# Substitutions in a minibinder against an archaeal ATP-binding cassette protein

The binder covers a largely hydrophobic stretch of β-sheet and the neighbouring helices on an ATP-binding cassette domain-containing protein from Acidianus infernus. The target sequence may represent one domain of that protein.

Target: MLYYVPQKVSELTAYEFVLTARRPYVDFDYSKEDRKIALDALKEVGMLQFKDRLLTELSGGQLQKIYIARALASGANVLLFDEPTSNLDPKASSEVMRLLKRIGLYTNKAIIISIHGLTLAYRYSDIRTKNYGNRQD

Starting minibinder, 77 residues: PLNFELEREGRYIRIIAKNQIHEVEADKLIIFAGFFNGGWVIIFLDPITKEAEVEASDKVSEKEKQEILEAMKRVLQ

The predicted pose of the binder on its target:
């Protein structure tokens, strides 16, 4: 008998990886609701169009958005991100920080972010509201 | 009120939410973005300098912002 068992998370698509956040709720297989939650989480981070991409095919910033989507799919209401931009270039860091801000301001979830080493020229700048053009309270 | 609590535990900040406890070293900036009393709130905590800042929507009163700020400063002590 011949069978294949994936050895690494990197052999998963973005969708498959996000869906793994539902495993604590599963008896046998993921439900239709679990699958919808995973797809909705991908949509929330702007990565739905990449659902079938392997994790190894994503940029560091895209991969970070996939980790955020997985956290959203977990069902937790308070999310802690420990140094979520530590290995990203400035543009990708800005995108991730704006995404985290949007989730915290416009969903029922609370976002807590820890940042080590405040040497970046734009610390705080992407999370502050000074350049917030259209207020959506 | 906030949907989590913070405590200083020596060189760690403990984040307590829904019976879960997480610890972050007190040499990191902590940023909270979420809701307080129906309005958005952004809280910046610097445990090294012991400074705190609060930004909030118009739905959060200045009194409420000051209460949040004082609570955060107590955590940073």
């Amino acid at each position: 008998m011949l069978y294949y068992v994936p050895q690494k998370v990197s052999e998963l698509t973005a969708y498959e990886f996000v869906l793994t956040a539902r495993r604590p709720y599963v008896d046998f297989d993921y439900s239709k609701e679990d699958r919808k939650i995973a797809l909705d989480a991908l949509k929330e981070v702007g990565m739905l169009q990449f659902k079938d991409r392997l994790l190894t095919e994503l940029s560091g910033g895209q991969l970070q958005k996939i980790y955020i989507a997985r956290a959203l799919a977990s069902g937790a209401n308070v999310l802690l991100f420990d140094e979520p931009t530590s290995n990203l270039d400035p543009k990708a860091s800005s995108e991730v920080m704006r995404l985290l801000k949007r989730i915290g301001l416009y969903t029922n979830k609370a976002i807590i972010i820890s940042i080590h080493g405040l040497t970046l020229a734009y610390r705080y700048s992407d999370i502050r509201t000074k350049n917030y053009g259209n207020r959506q309270d | 009120p906030l949907n989590f609590e913070l405590e200083r535990e020596g060189r760690y900040i403990r984040i307590i939410a829904k019976n879960q406890i997480h610890e972050v070293e007190a040499d990191k900036l902590i940023i909270f973005a979420g809701f307080f009393n129906g309005g958005w709130v952004i809280i910046f905590l610097d445990p090294i300098t012991k400074e705190a800042e609060v930004e909030a929507s118009d739905k959060v009163s200045e009194k409420e912002k000051q209460e949040i700020l004082e609570a955060m400063k107590r955590v940073l002590q």

At the start, binder strand 4 pairs with the target strand running from I111 to I115. Binder F4, I15 and H22 cover target L80 and I112, while binder E53 and E55 form salt bridges with target R128.

Every structure and outcome here is predicted, and none comes from a binding measurement. Each round alters the best design so far, called the parent.

## Round 1: A33N

With A33N, in binder strand 4, the modelled interface improves. Alanine offers only a backbone hydrogen bond to target I111. Asparagine keeps it, rests against target G104 and Y124, and hydrogen-bonds to Y124. A small amide plausibly suits this spot because it can reach the tyrosine with little crowding. Some packing by binder F4, L29 and I31 is lost, but A33N is carried forward.

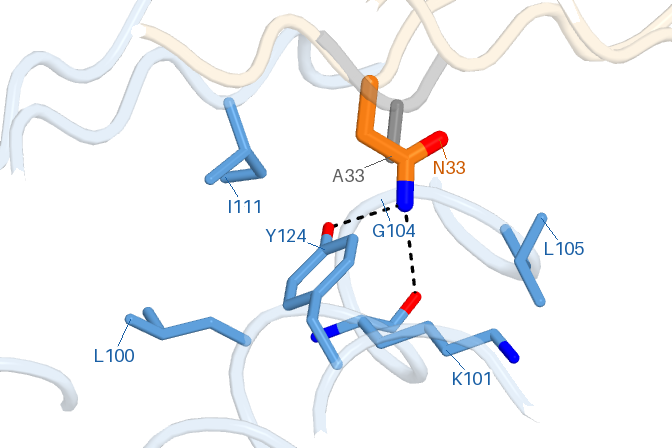
A33N near target G104, I111 and Y124, with the old side chain gray, the new one orange and target residues blue. Each close-up shows one of several predicted models, with close polar atoms joined by dashes; the description keeps to bonds found in a majority of the models.

## Round 2: F35R

F35R, further along strand 4, improves the modelled interface. Phenylalanine only grazes target G104, L105, T107 and N108, whereas arginine hydrogen-bonds to the backbone of L105. Carbonyls at the end of a helix are good partners for a positive hydrogen-bond donor, which may explain the gain. Binder F4 also regains target I112, and F35R joins the parent.

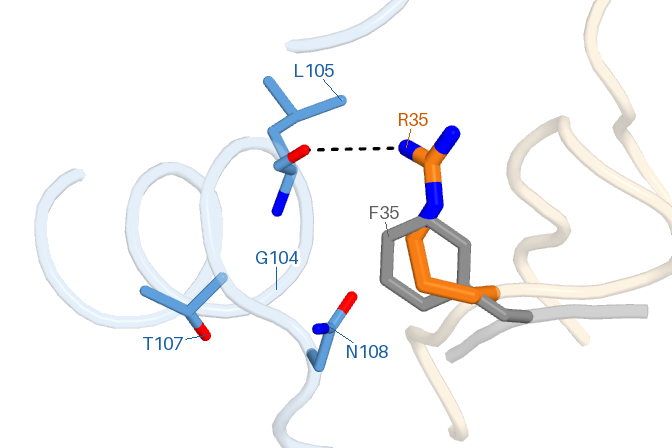
F35R beside target G104, L105, T107 and N108.

## Round 3: K28R

K28R, near the start of strand 4, leaves the modelled interface essentially unchanged. Both side chains form salt bridges with target D82 and E83 and lie against S114 and H116. Either positive group appears to serve this acidic patch, and the parent keeps lysine.

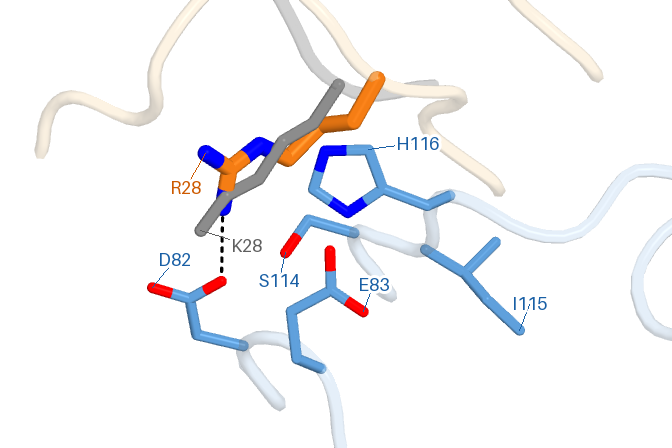
K28R with target D82, E83, S114 and H116.

## Round 4: I31K

On introducing I31K in the middle of strand 4, the modelled interface deteriorates sharply. Isoleucine makes a backbone hydrogen bond to target I113 and nestles against A121 and Y124. The lysine variant has no reliably predicted placement, probably because a charge is costly to bury among those nonpolar groups. It is discarded.

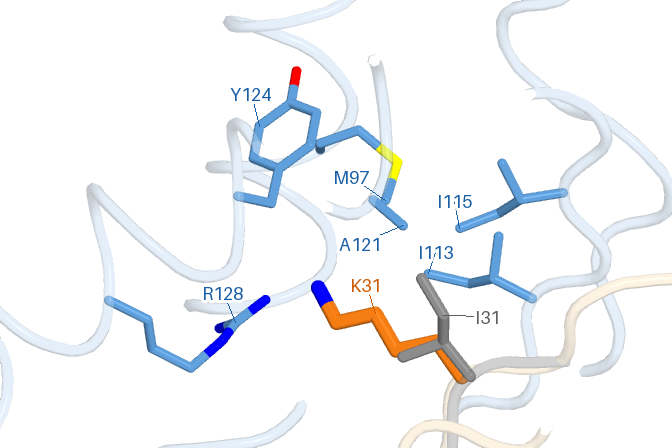
I31K with target I113, A121 and Y124.

## Round 5: K28E

The modelled interface deteriorates with K28E. The salt bridges to target D82 and E83 disappear and the binder moves, leaving glutamate against target L120 with a backbone hydrogen bond to I115. Binder L29 and I31 lose their backbone bonds to the target strand. Losing the attraction to the acidic patch may trigger this slip, and lysine stays.

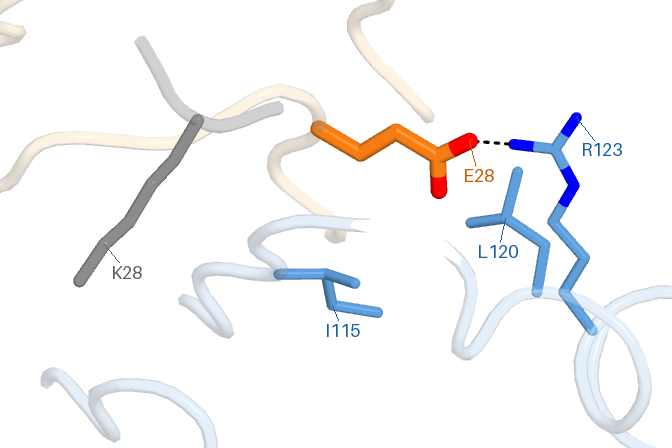
K28E near target I115 and L120, with the old binder laid onto the new pose.

## Round 6: I30W

I30W enlarges a strand 4 side chain, and the modelled interface deteriorates. Isoleucine only brushes target I112 and I113, while tryptophan presses against both and also reaches L80 and S114. Binder V24, however, loses its contact with S114. The bulky ring may crowd its neighbours, though the contacts alone do not settle the cause. Isoleucine is retained.

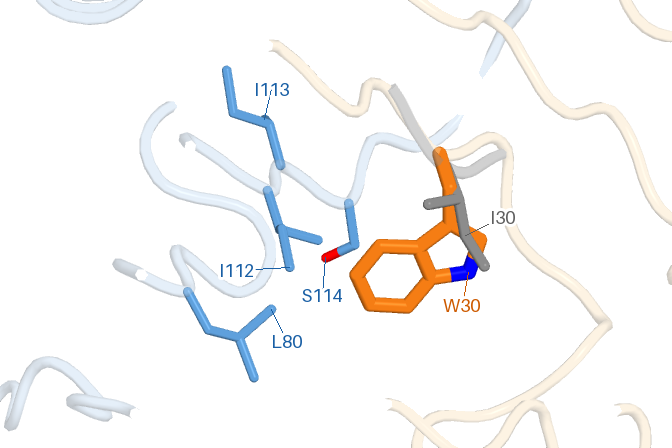
I30W against target L80, I112, I113 and S114.

## Round 7: K28N

Under K28N, the modelled interface deteriorates. Like glutamate, asparagine gives up the salt bridges, touches target L120 and bonds through its backbone to I115, with the same loss of pairing at binder L29 and I31. Since a neutral residue reproduces the effect, the missing positive charge is a likelier cause than repulsion alone. The parent is kept.

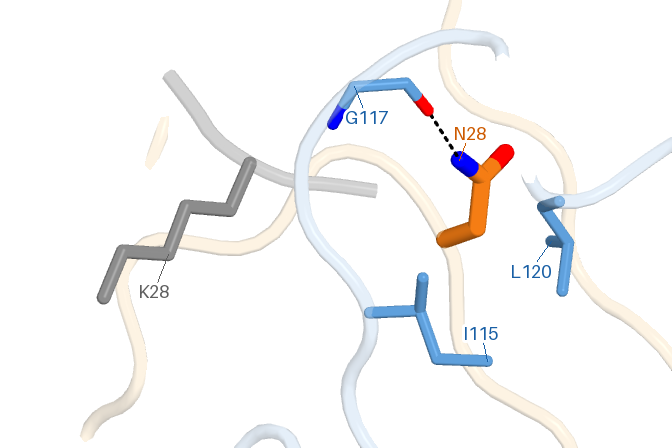
K28N near target I115, G117 and L120, with the old binder laid onto the new pose.

## Round 8: I31E

I31E makes the modelled interface deteriorate severely. The isoleucine that sits against target A121 and Y124 gives way to an acid, and the binder's position becomes uncertain. Both charges are now rejected here, suggesting that this site needs nonpolar packing in the parent's arrangement.

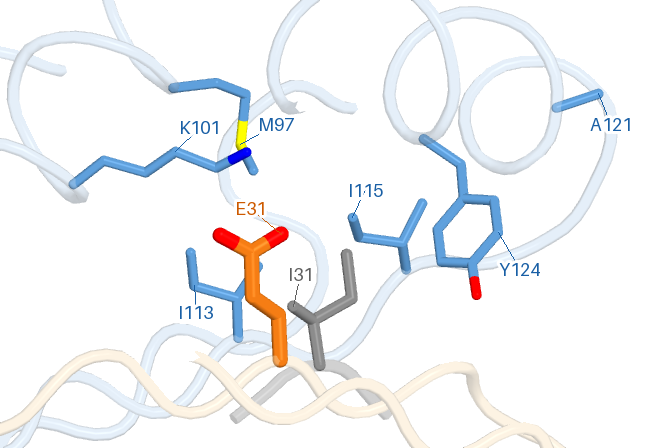
I31E with target I113, A121 and Y124.

## Round 9: V24D

With V24D, in strand 3, the modelled interface deteriorates greatly. Valine leans on target S114, whereas the aspartate variant yields no dependable complex. Aspartate favors strands less than valine does and is hard to strip of water, and either property could contribute. Valine stays.

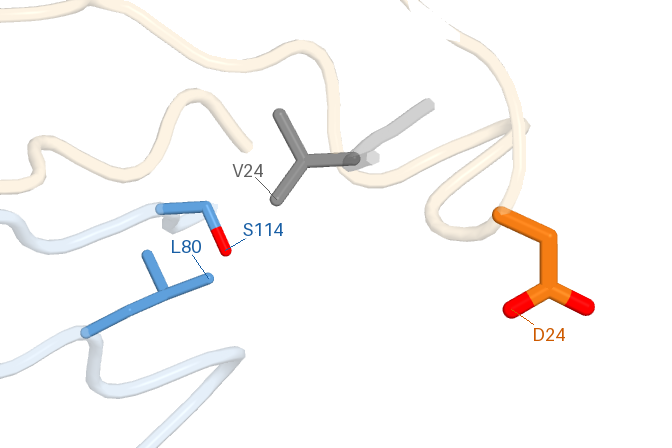
V24D near target L80 and S114, with the variant laid onto the earlier design's pose.

## Round 10: A17N

The modelled interface holds about steady after A17N, in strand 2. Alanine and asparagine both touch target V78, and the amide finds no hydrogen-bond partner on the target. The position seems to tolerate a small polar group without profiting from it, so alanine remains.

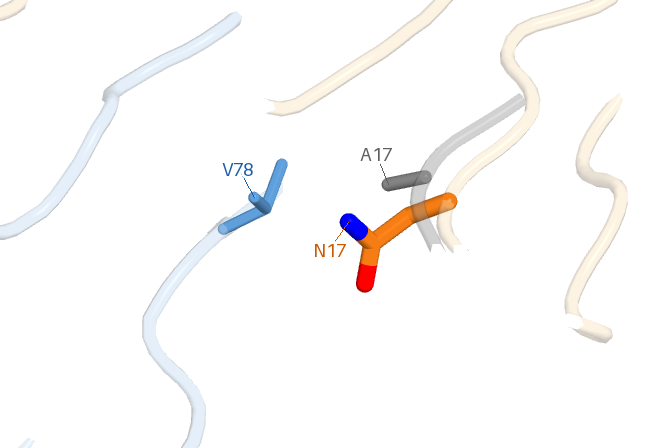
A17N beside target V78.

## Round 11: I42T

I42T, in strand 5, causes the modelled interface to deteriorate substantially. Isoleucine rests on target Y124, which the shorter, more polar threonine hardly reaches. Binder L29 also trades target L118 for A121. Weaker nonpolar cover of the tyrosine is a plausible cause, and the substitution is dropped.

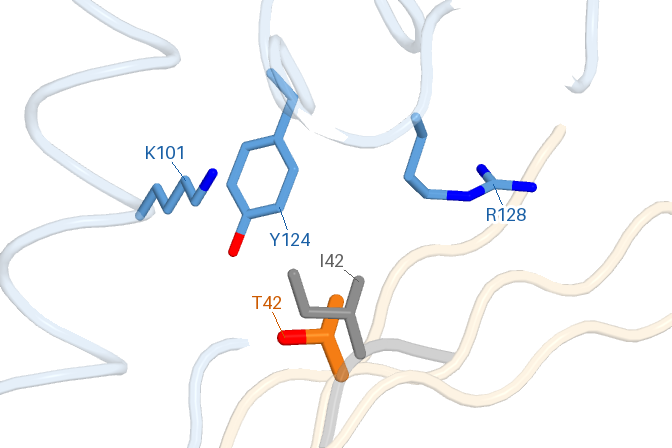
I42T near target K101, Y124 and R128.

## Round 12: F4H

For F4H, in a loop near the binder's N-terminus, the modelled interface deteriorates steeply. Phenylalanine covers target I112, but with histidine no binding mode is predicted with confidence. The smaller, more polar ring is presumably a poor match for this hydrophobic face of the sheet. Phenylalanine is kept.

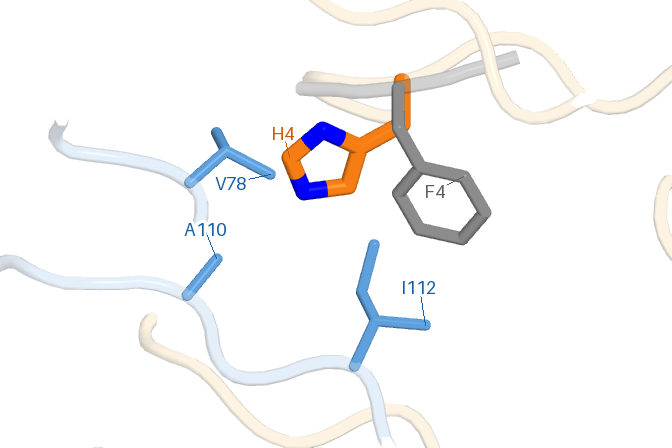
F4H near target V78, A110 and I112.

## Round 13: F44P

When F44P enters strand 5, the modelled interface deteriorates. Phenylalanine contacts target A121, while proline has no lasting contact. The binder shifts, and its K28 loses the salt bridges to target D82 and E83. Proline removes both the aromatic ring and a backbone NH, so lost packing and a disturbed strand are both possible causes. The parent stands.

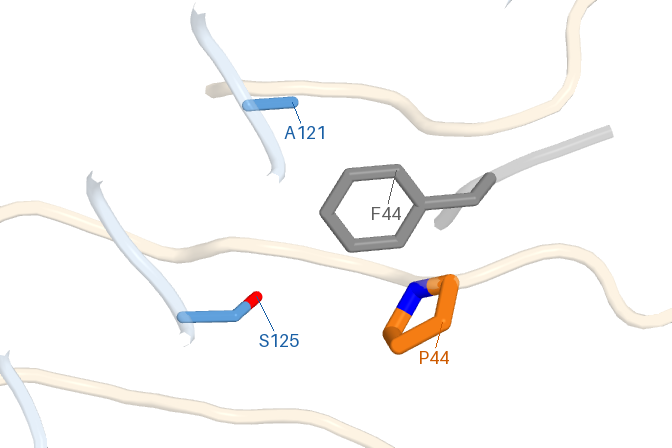
F44P near target A121 and S125.

## Round 14: E55K

E55K, in strand 6, makes little difference to the modelled interface. Glutamate hydrogen-bonds to target T129, whereas lysine lies against R128, bringing like charges together. Added packing may offset the lost bond and the repulsion. With no clear gain, glutamate stays.

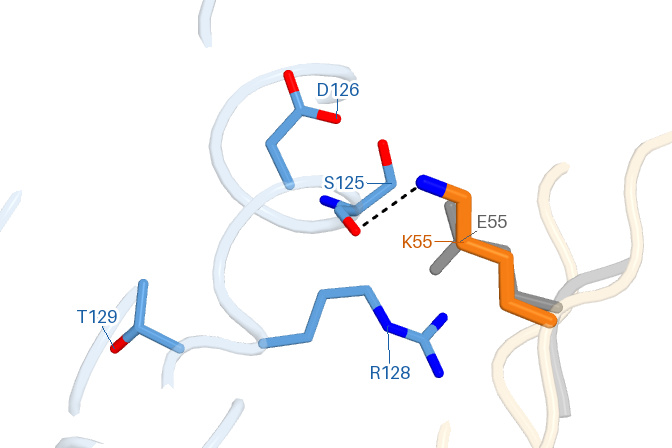
E55K near target R128 and T129.

## Round 15: F36K

With F36K, in the loop after strand 4, the modelled interface improves greatly. Phenylalanine has no consistent partner, while lysine lies against target N108. The whole binder also moves: its F4 gains target V78 and A110, its E25 gains a backbone hydrogen bond to target H116, and its K28 gives up the salt bridges.

Lysine plausibly suits a polar loop better than an unused aromatic ring does, but the gain probably owes much to the new arrangement. Movement alone does not explain it, since the binder also shifts in rounds 5, 7 and 13. F36K is carried forward.

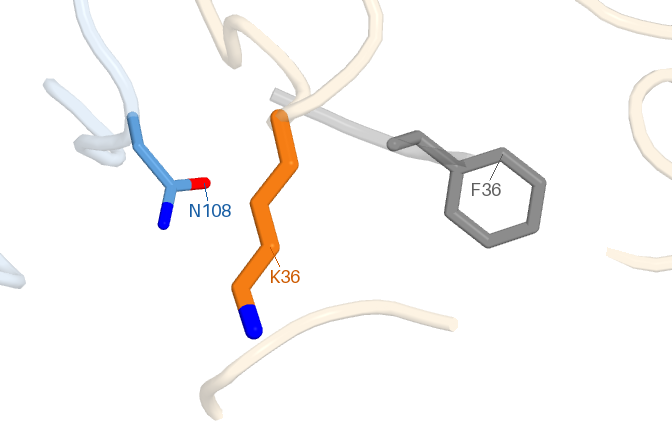
F36K beside target N108, with the old binder laid onto the new pose.

## Round 16: K28R

K28R on the new parent leaves the modelled interface much as it is. Lysine now makes a backbone hydrogen bond to target I115 and touches Y124. Arginine keeps the bond, which needs no particular side chain, and loses the tyrosine contact at no evident cost. Lysine remains.

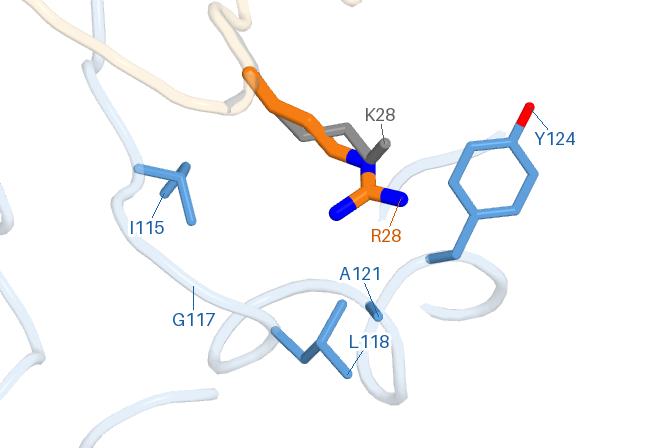
K28R near target I115 and Y124.

## The resulting design

The best design carries A33N, F35R and F36K. Its modelled interface is confidently predicted and greatly improved over the start.

Final sequence: PLNFELEREGRYIRIIAKNQIHEVEADKLIIFNGRKNGGWVIIFLDPITKEAEVEASDKVSEKEKQEILEAMKRVLQ

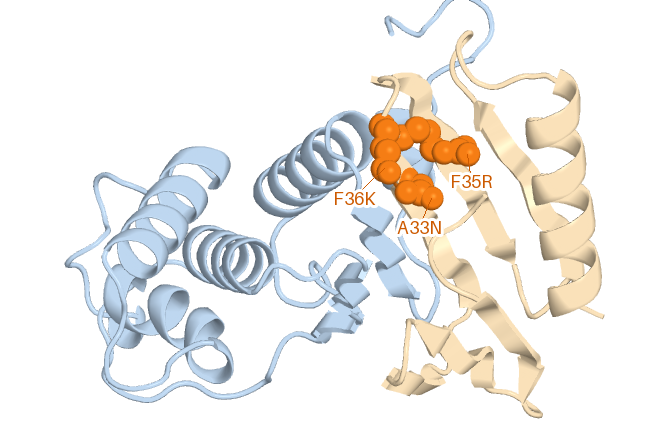
The whole final complex, with the target pale blue, the binder pale orange and side chains that differ from the start as orange spheres.

## What this target wants from a binder

The predictions favor strand pairing backed by hydrophobic packing. In the final model, binder K28, I30 and F32 bond through their backbones to target I115, I113 and I111, and G34 bonds to G104 and K109. The register has moved from the start, so F32 now sits among target L100, L105 and I127. Binder N33 bonds to the backbone of target K109, and R35 no longer shows its earlier hydrogen bond.

Nonpolar side chains are favored at binder positions 4, 24, 31 and 42, and phenylalanine over proline at 44, although these preferences come from the earlier pose. In the final one, these residues cover target V78, L80, L105, I112, Y124 and I127. At the end of strand 4 and just beyond, the predictions favor asparagine at 33 and long, basic side chains at 35 and 36.

Lysine and arginine serve equally at binder position 28, though its salt bridges belong only to the earlier pose. Binder E53 and E55 pair with target R128, but position 55 tolerated lysine, as 17 did asparagine. The changes to avoid are charges at 24 or 31, polar replacements at 4 or 42, tryptophan at 30, proline at 44, and glutamate or asparagine at 28.